A nanobody against a glutaredoxin domain-containing protein

The nanobody covers a largely helical surface on a glutaredoxin domain-containing protein from unclassified Chloroflexota. Leucine, isoleucine and alanine side chains form a nonpolar patch there, bordered by charged residues and a polar loop near the C-terminus.

Target sequence: MSSEAPYVLYHRLADPASAAIRAKIVEAGLKPLVDFQNVEGDGADAFAARGGRAVPALWDGKRLHQGSDAVRLALGAIIASGEQQK

Starting nanobody: QVQLVESGGGLVQAGGSLRLSCAASGSISRIVNMGWYRQAPGKQRELVAAIAIFPDPNYADSVKGRFTISRGNAKNTVYLQMNSLSVEDTAVYYCAARVLVTSRRTRRLKSYTYWGQGTQVTVSS

The predicted pose of the binder on its target:
């Protein structure tokens, strides 16, 4: 039984900044860990409940990082925090 | 597995320039970070410059404004343009690449770092 992804990207389909972030998440191989939720659809209620005001926004399980720059920094931190293997 | 091959090192006079190249081969589709490190005799290996999918490139303070890291059209090559070289830049320069692996089943993120064998840069006064 699958569990929820640990991260949620709140986005709009037509928003260029959202599209750029979605493409980078897929390119990095992070999509299995990041659920994309459209704020004009299935993500609307959760986005509002989490204080969402701007897309793209990334929920990291504790706080919402809003805006393209904040999302890029949060994703960089997630990548850097990955368990390093020898 | 990823193999890294550095090139472009050599002897250069102070004030001069060199351009280092690093080519990755093998399982390169998930490289998310490539960078350059250097190690001078008797010193610890230190970060010089890195470029990642997120965020923008970062540099050691000692090379800011003099060195530029860039990526080739494909994800598998990175360059280090080194200008205004001084004797303190003399070191072996190593390319490194970080590869992410995600487990869909466990929802875990793991990374592996691969290193080249290094290329010598020697700056004479």
């Amino acid at each position: 039984m699958s569990s929820e992804a640990p991260y949620v990207l709140y986005h709009r389909l037509a928003d260029p900044a959202s599209a750029a972030i979605r493409a980078k998440i897929v390119e990095a191989g992070l999509k299995p860990l990041v659920d994309f939720q459209n704020v004009e659809g299935d993500g609307a209620d959760a986005f509002a409940a989490r204080g969402g005001r701007a897309v793209p926004a990334l929920w990291d399980g504790k706080r919402l990082h809003q805006g393209s720059d904040a999302v890029r920094l949060a994703l960089g931190a997630i990548i850097a925090s990955g368990e390093q293997q020898k | 597995q990823v193999q890294l091959v550095e090139s472009g090192g050599g002897l250069v006079q102070a004030g001069g320039s060199l351009r280092l190249s690093c080519a990755a081969s093998g399982s390169i589709s998930r490289i998310v970070n490539m960078g350059w490190y250097r190690q001078a005799p008797g010193k610890q290996r230190e970060l010089v410059a890195a470029i990642a999918i997120f965020p923008d490139p970062n540099y050691a303070d000692s090379v800011k404004g003099r060195f530029t890291i860039s990526r080739g059209n494909a994800k598998n090559t990175v360059y280090l343009q080194m200008n205004s070289l001084s004797v303190e830049d003399t070191a072996v320069y190593y390319c490194a690449a970080r590869v992410l692996v995600t487990s869909r089943r466990t929802r875990r993120l793991k990374s592996y770092t691969y290193w080249g064998q290094g290329t010598q840069v020697t700056v004479s006064s």

Initially, the binder's CDR1 lies against target A28, G29 and I79, while CDR2 meets the helices bearing target K24 and L75. CDR3 reaches across target L30, L33 and I79 to the loop from G82 to Q85. All structures and binding effects described here are computed, and none has been tested by experiment.

1. The first variant combines F54->H and R107->Y. Binder F54 rests against target K24, R72 and L75, while R107 only grazes the target's N-terminal segment and L33. The pair is predicted to weaken affinity relative to the starting design. No reliable pose emerges, so the new contacts are unknown. A smaller, more polar ring may suit the site of F54 poorly, though either substitution could be responsible.

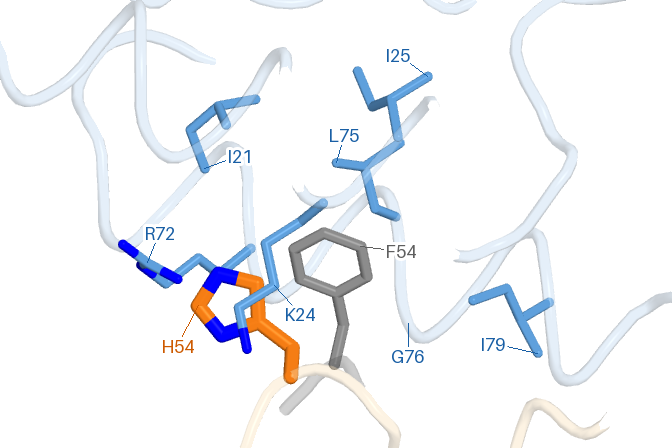
F54->H is laid onto the earlier pose near target K24, R72 and L75, with the old side chain gray, the new one orange and target residues blue. Each close-up shows one of several predicted models, with close polar atoms joined by dashes; some don't hold up in repeat predictions, and the text doesn't count them.

2. This variant makes V32->L, F54->E and S111->Q. Binder V32 touches target A28 and I79, F54 meets target K24, R72 and L75, and S111 pairs its backbone with that of target E83 and Q85. Built into the starting design, the substitutions loosen predicted binding. The binding geometry is uncertain. Glutamate might seem a match for lysine and arginine, but their hydrocarbon stems, together with target L75, may favor a nonpolar partner.

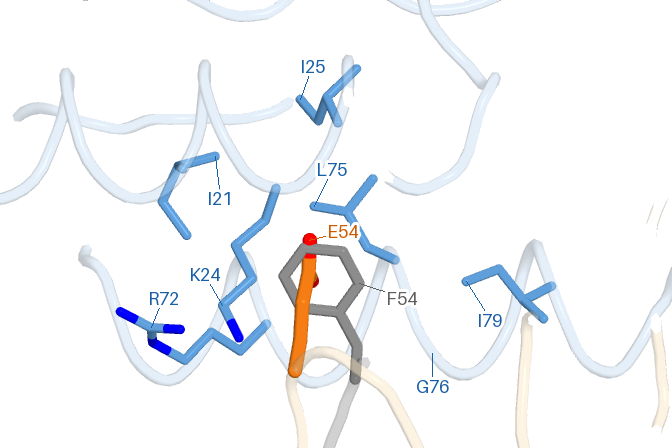
F54->E is laid onto the earlier pose among target K24, R72, L75 and I79.

3. Next, F54->Y adds a hydroxyl to the ring beside target L75, and R107->L replaces an arginine at the edge of contact. The expected affinity trails that of the starting design. The variant cannot be placed with confidence. One possibility is that the hydroxyl finds too little room or no hydrogen-bond partner between the target helices.

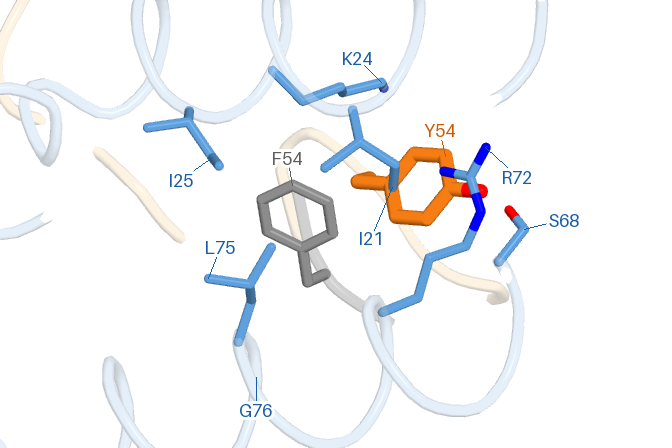
F54->Y is superimposed on the earlier pose beside target I21, K24, R72 and L75.

4. S111->T and Y112->E alter the stretch along the target loop, where binder S111 makes backbone hydrogen bonds and Y112 leans on target Q85. The model indicates a weaker interface, so the starting design stands. There is no dependable pose to inspect. Trading an aromatic ring for an acid near the loop carrying target E83 may be unfavorable.

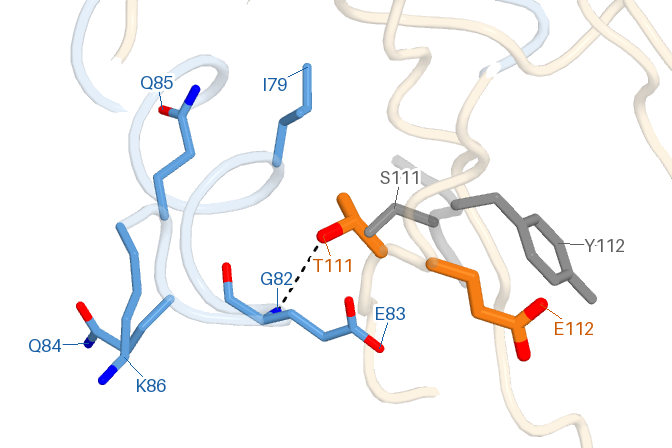
S111->T and Y112->E are shown with target E83, Q84 and Q85.

5. This variant pairs T102->V with L109->F. Binder T102 hydrogen-bonds to the backbone of target G29 and touches L30 and L33. Binder L109 contacts target L33, I78 and G82 and shares a backbone bond with E83. The variant is predicted to bind better and becomes the best design so far. V102 now sits against target P32 and L33, and F109 extends the leucine's packing to target I79. Both old hydrogen bonds go, as does a salt bridge from binder K75 to target E27, suggesting that improved nonpolar fit outweighs these polar contacts.

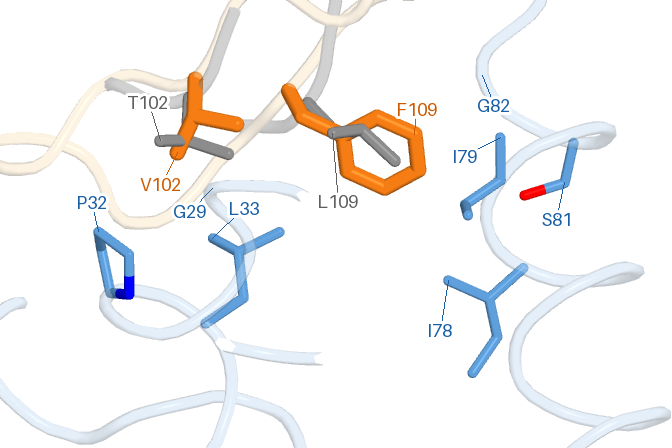
L109->F and T102->V appear with target P32, L33, I78 and I79.

6. P55->E, R107->L and S111->T come next. Binder P55 touches target L73, R107 now lies along target S3 to A5 with hydrogen bonds to the S3 and P32 backbones, and S111 bonds to the target backbone between I79 and Q84. Predicted binding moves upward, and all three substitutions are carried forward. L107 settles against target E4, P6 and L33, whereas E55 and T111 make only glancing contact. Binder F54 gains target A28 and L30, and binder K75 regains its salt bridge. Added nonpolar packing is a plausible cause, although no single substitution can be credited.

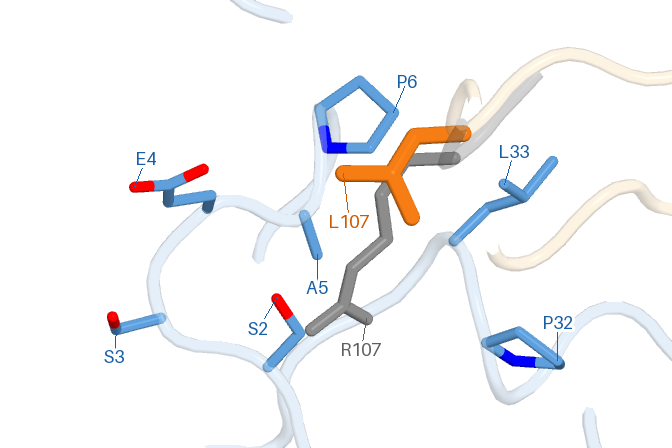
R107->L is shown beside target E4, P6 and L33.

7. R98->E and Y112->E introduce two acids. Binder R98 hydrogen-bonds to the backbone of target I79 and A80, while Y112 now has no lasting contact. The pair greatly weakens predicted affinity. The pose shifts, and although binder T111 gains a hydrogen bond to target E83, E98 lies close to that same acid. Charge repulsion and the loss of arginine's hydrogen-bond donors probably both contribute.

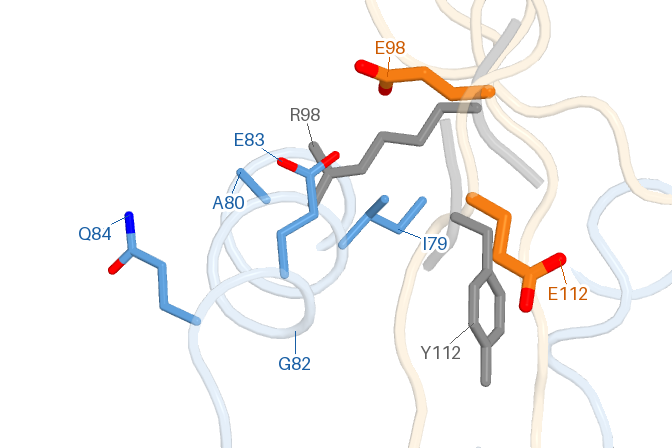
R98->E and Y112->E appear with target I79, A80 and E83.

8. V102->W replaces the valine against target P32 and L33, and T111->E replaces a threonine that skims target I79, G82 and Q84. Introduced into the best design so far, they sharply loosen modeled binding. No trustworthy pose results. Tryptophan may be too bulky for the valine's place, and glutamate may be repelled by target E83.

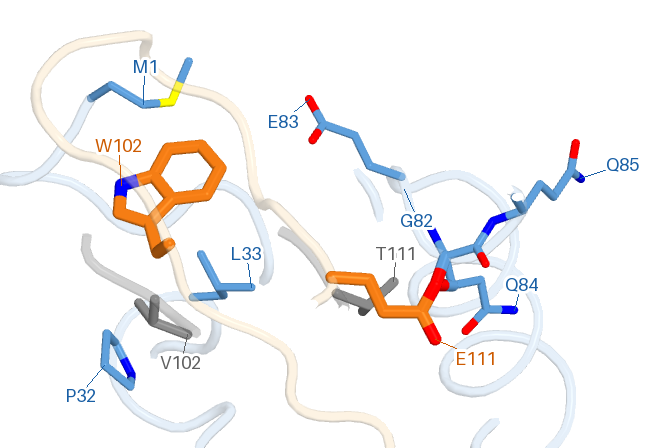
T111->E and V102->W are shown with target P32, L33, E83 and Q84.

9. This variant carries R30->S, F54->S and R98->Y. Binder R30 touches target G29, F54 nestles among target residues including A28, L30, L75 and I79, and R98 bonds to the target backbone. The computed affinity falls far below that of the best design so far. The arrangement of the complex is unresolved, but serine probably cannot replace the ring's broad packing, nor tyrosine the arginine's hydrogen bonds.

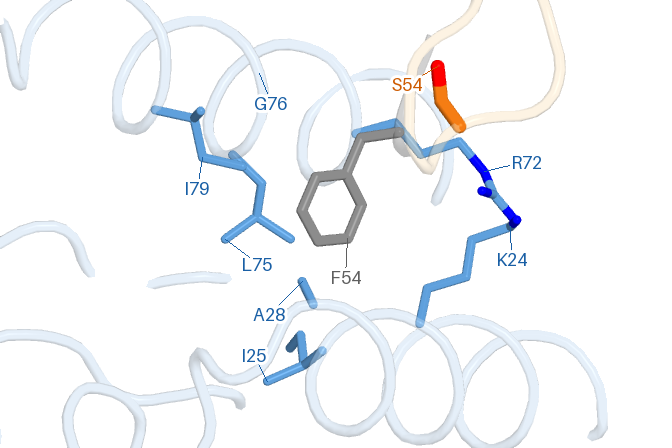
F54->S is laid onto the earlier pose among target K24, A28, L75 and I79.

10. R108->N and F109->V alter neighbors in CDR3. Binder R108 brushes target L33, and F109 covers target L33, I78, I79 and G82. In the model the interface is about as strong as before, and the substitutions are not retained. N108 has no persistent partner, while V109 touches target G82 and forms a backbone bond with E83. That bond and a new contact from binder L107 to target P32 may offset the lost packing, so the ring appears dispensable in this setting.

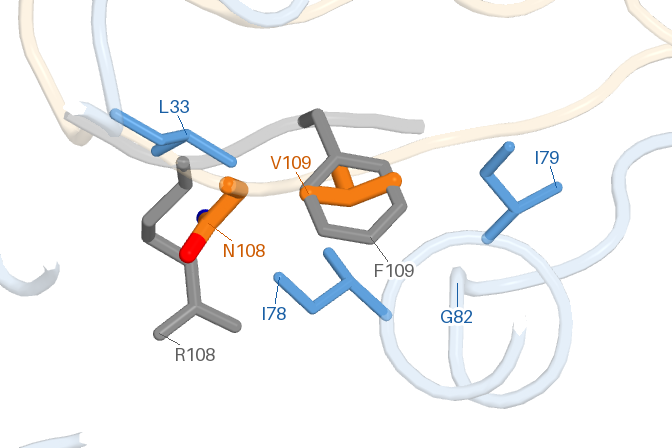
F109->V and R108->N appear beside target L33, I78, I79 and G82.

11. R98->K, V102->T and L107->G are made together. Binder R98 bonds to the backbone of target I79 and A80, V102 meets target P32 and L33, and L107 meets target E4, P6 and L33. This variant is expected to bind far worse. K98 forms a salt bridge with target E83 in place of the backbone bonds, T102 keeps only target L33, and G107 scarcely reaches the surface. The new charge pair apparently cannot repay the combined losses.

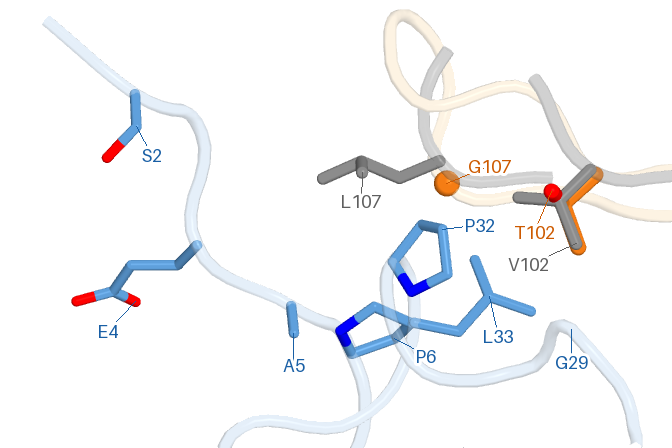
L107->G and V102->T are shown with target P6, P32 and L33.

12. I53->W accompanies L107->V. Binder I53 lies against target K24, E27 and A28, with a backbone hydrogen bond to K24, and L107 spans target E4, P6 and L33. Predicted binding moves steeply downward. With no secure pose the cause is conjectural, but tryptophan may crowd the target helix, and valine may lack leucine's reach.

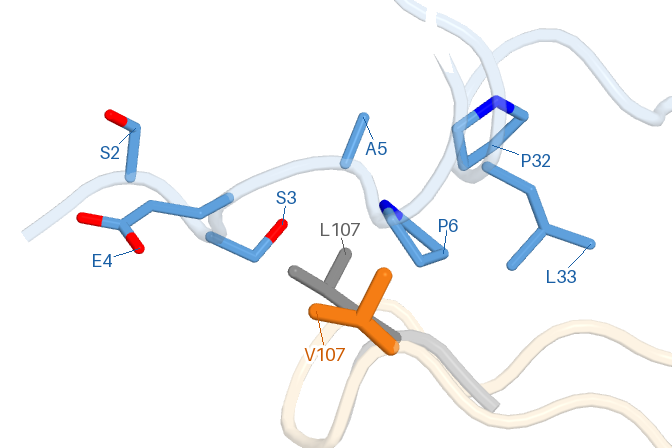
L107->V appears near target E4, P6 and L33.

13. F54->W, R98->W and V102->L change the binder's ring beside target L75, its hydrogen-bond donor to target I79 and A80, and its contact with target P32 and L33. Together they are predicted to weaken affinity severely. The new contacts cannot be assigned. Larger side chains may overfill the sites of binder F54 and V102, and tryptophan is unlikely to reproduce arginine's bonding.

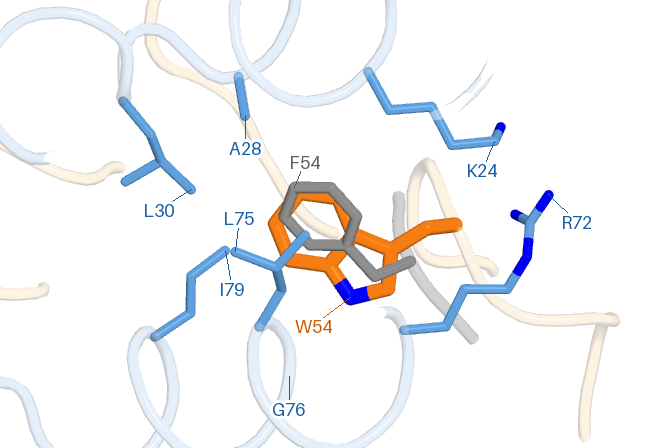
F54->W is shown among target K24, A28, L75 and I79.

14. R104->K and L107->I replace binder residues that rest on target P32 and on target E4, P6 and L33, respectively. Placed in the best design so far, they loosen predicted binding. K104 makes no stable contact, I107 keeps target P6 and L33 but loses E4, and the salt bridge from binder K75 disappears. Because charge and hydrophobic character are conserved, side-chain shape seems to matter here.

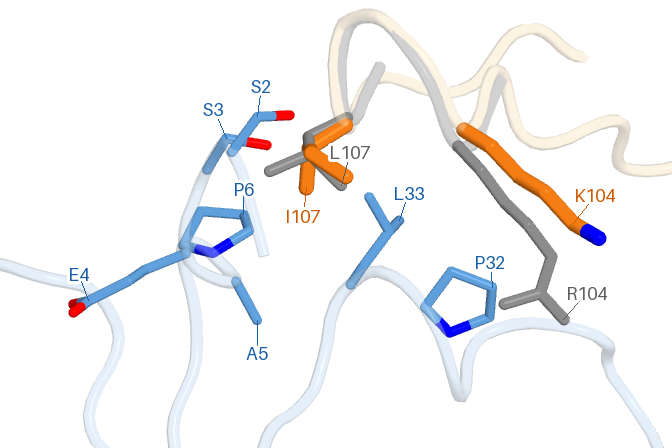
L107->I and R104->K appear with target E4, P6, P32 and L33.

15. N33->A, A52->N and D56->N change CDR1 and CDR2 residues that have no consistent contact with the target. The predicted affinity exceeds that of the best design so far, and all three are carried forward. N56 now rests on target L73, N52 lightly touches target G76 and I79, and A33 remains out of contact. A neutral amide may lie against leucine more comfortably than a carboxylate does. However, binder I53 and F54 lose some packing, so the contacts explain the gain only in part.

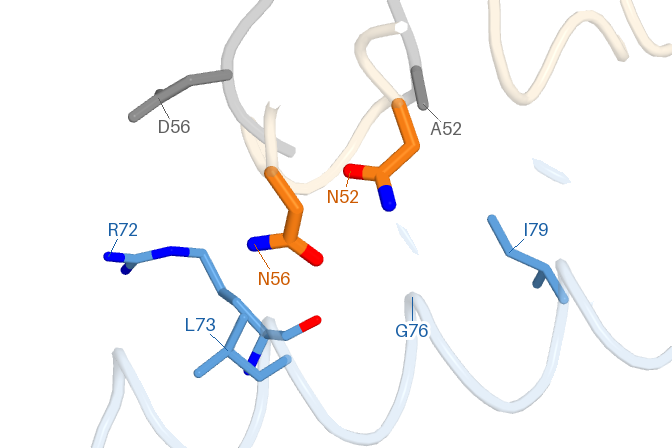
D56->N and A52->N are shown beside target L73, G76 and I79.

16. This variant combines F54->Y, N56->F and L100->Y. Binder F54 contacts target K24, R72, L75 and I79, N56 touches target L73, and L100 lies on target L30 and I79. The model indicates a much weaker interface. It offers no convincing pose, but added bulk and hydroxyl groups may be hard to accommodate on this largely nonpolar surface.

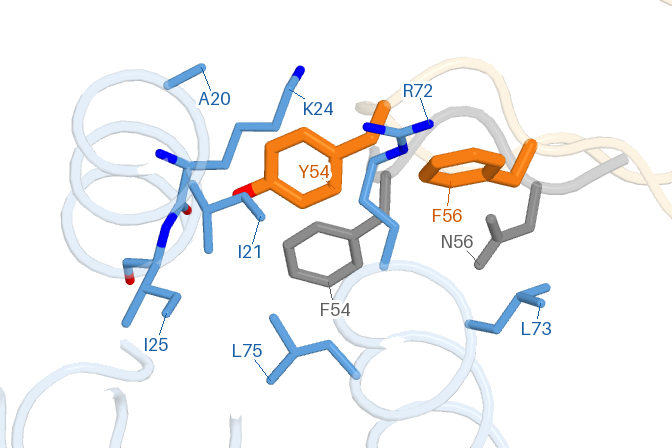
F54->Y and N56->F are laid onto the earlier pose near target K24, R72, L73 and L75.

17. R30->Y, I53->D and T111->N span all three CDRs. Binder R30 touches target A28 and G29, I53 has a backbone hydrogen bond to target K24, and T111 pairs with the backbone of target E83 and Q85. The variant is predicted to bind far worse. Y30 and D53 preserve the old contacts, while N111 bonds to target I79, G82, E83 and Q84. Binder R98 and L100 both lose target I79, and N56 loses target L73. These losses may outweigh the new bonds and the packing gained by binder N52 and F54.

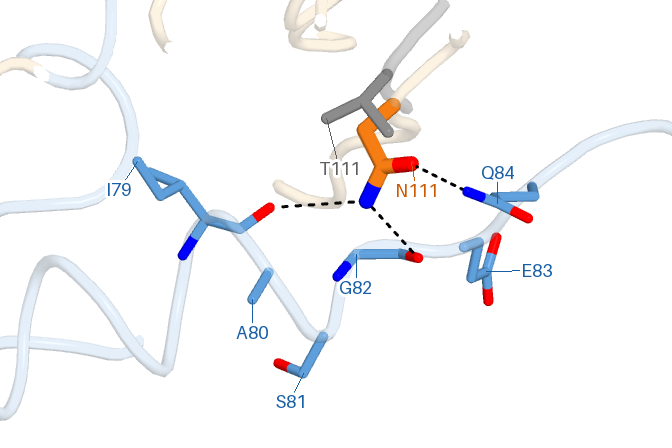
T111->N appears with target I79, G82, E83 and Q84.

The best design overall is variant 15, which carries N33->A, A52->N, P55->E, D56->N, T102->V, R107->L, L109->F and S111->T. It is predicted to bind far better than the starting design, and its interface is modeled with moderate confidence.

Final nanobody: QVQLVESGGGLVQAGGSLRLSCAASGSISRIVAMGWYRQAPGKQRELVAAINIFENPNYADSVKGRFTISRGNAKNTVYLQMNSLSVEDTAVYYCAARVLVVSRRTLRFKTYTYWGQGTQVTVSS

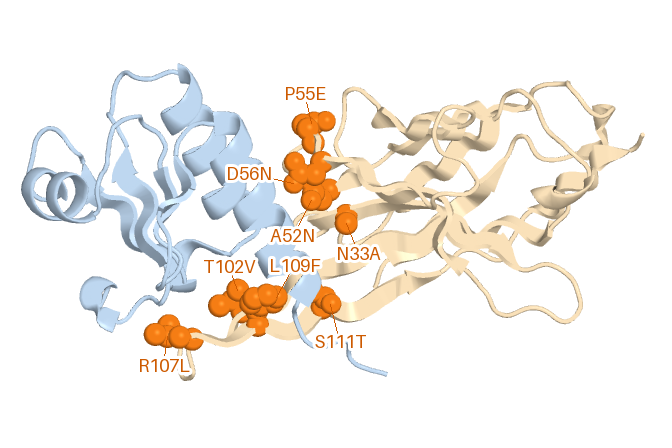
The final complex shows the target in pale blue and the binder in pale orange, with side chains that differ from the start as orange spheres.

The predictions favor a binder that covers the target's nonpolar patch with closely fitted side chains, although every preference is inferred from substitutions made in groups. On the binder, they favor phenylalanine at 54 against target K24, R72, L75 and I79, leucine at 100 against target L30 and I79, and a compact valine at 102 with leucine at 107 around target P32. Binder position 109 takes a nonpolar residue with some latitude in size, and a neutral amide at 56 suits target L73. Among polar contacts, they favor arginine at binder 98 to bond with the backbone of target I79, and backbone pairing between binder 111 and the target loop.

The same predictions argue against replacing binder F54 or R98, even with similar residues, against enlarging positions 53, 100 or 102, and against shortening L107. They also discourage acids near target E83, and new polar contacts that come at the cost of coverage of target I79.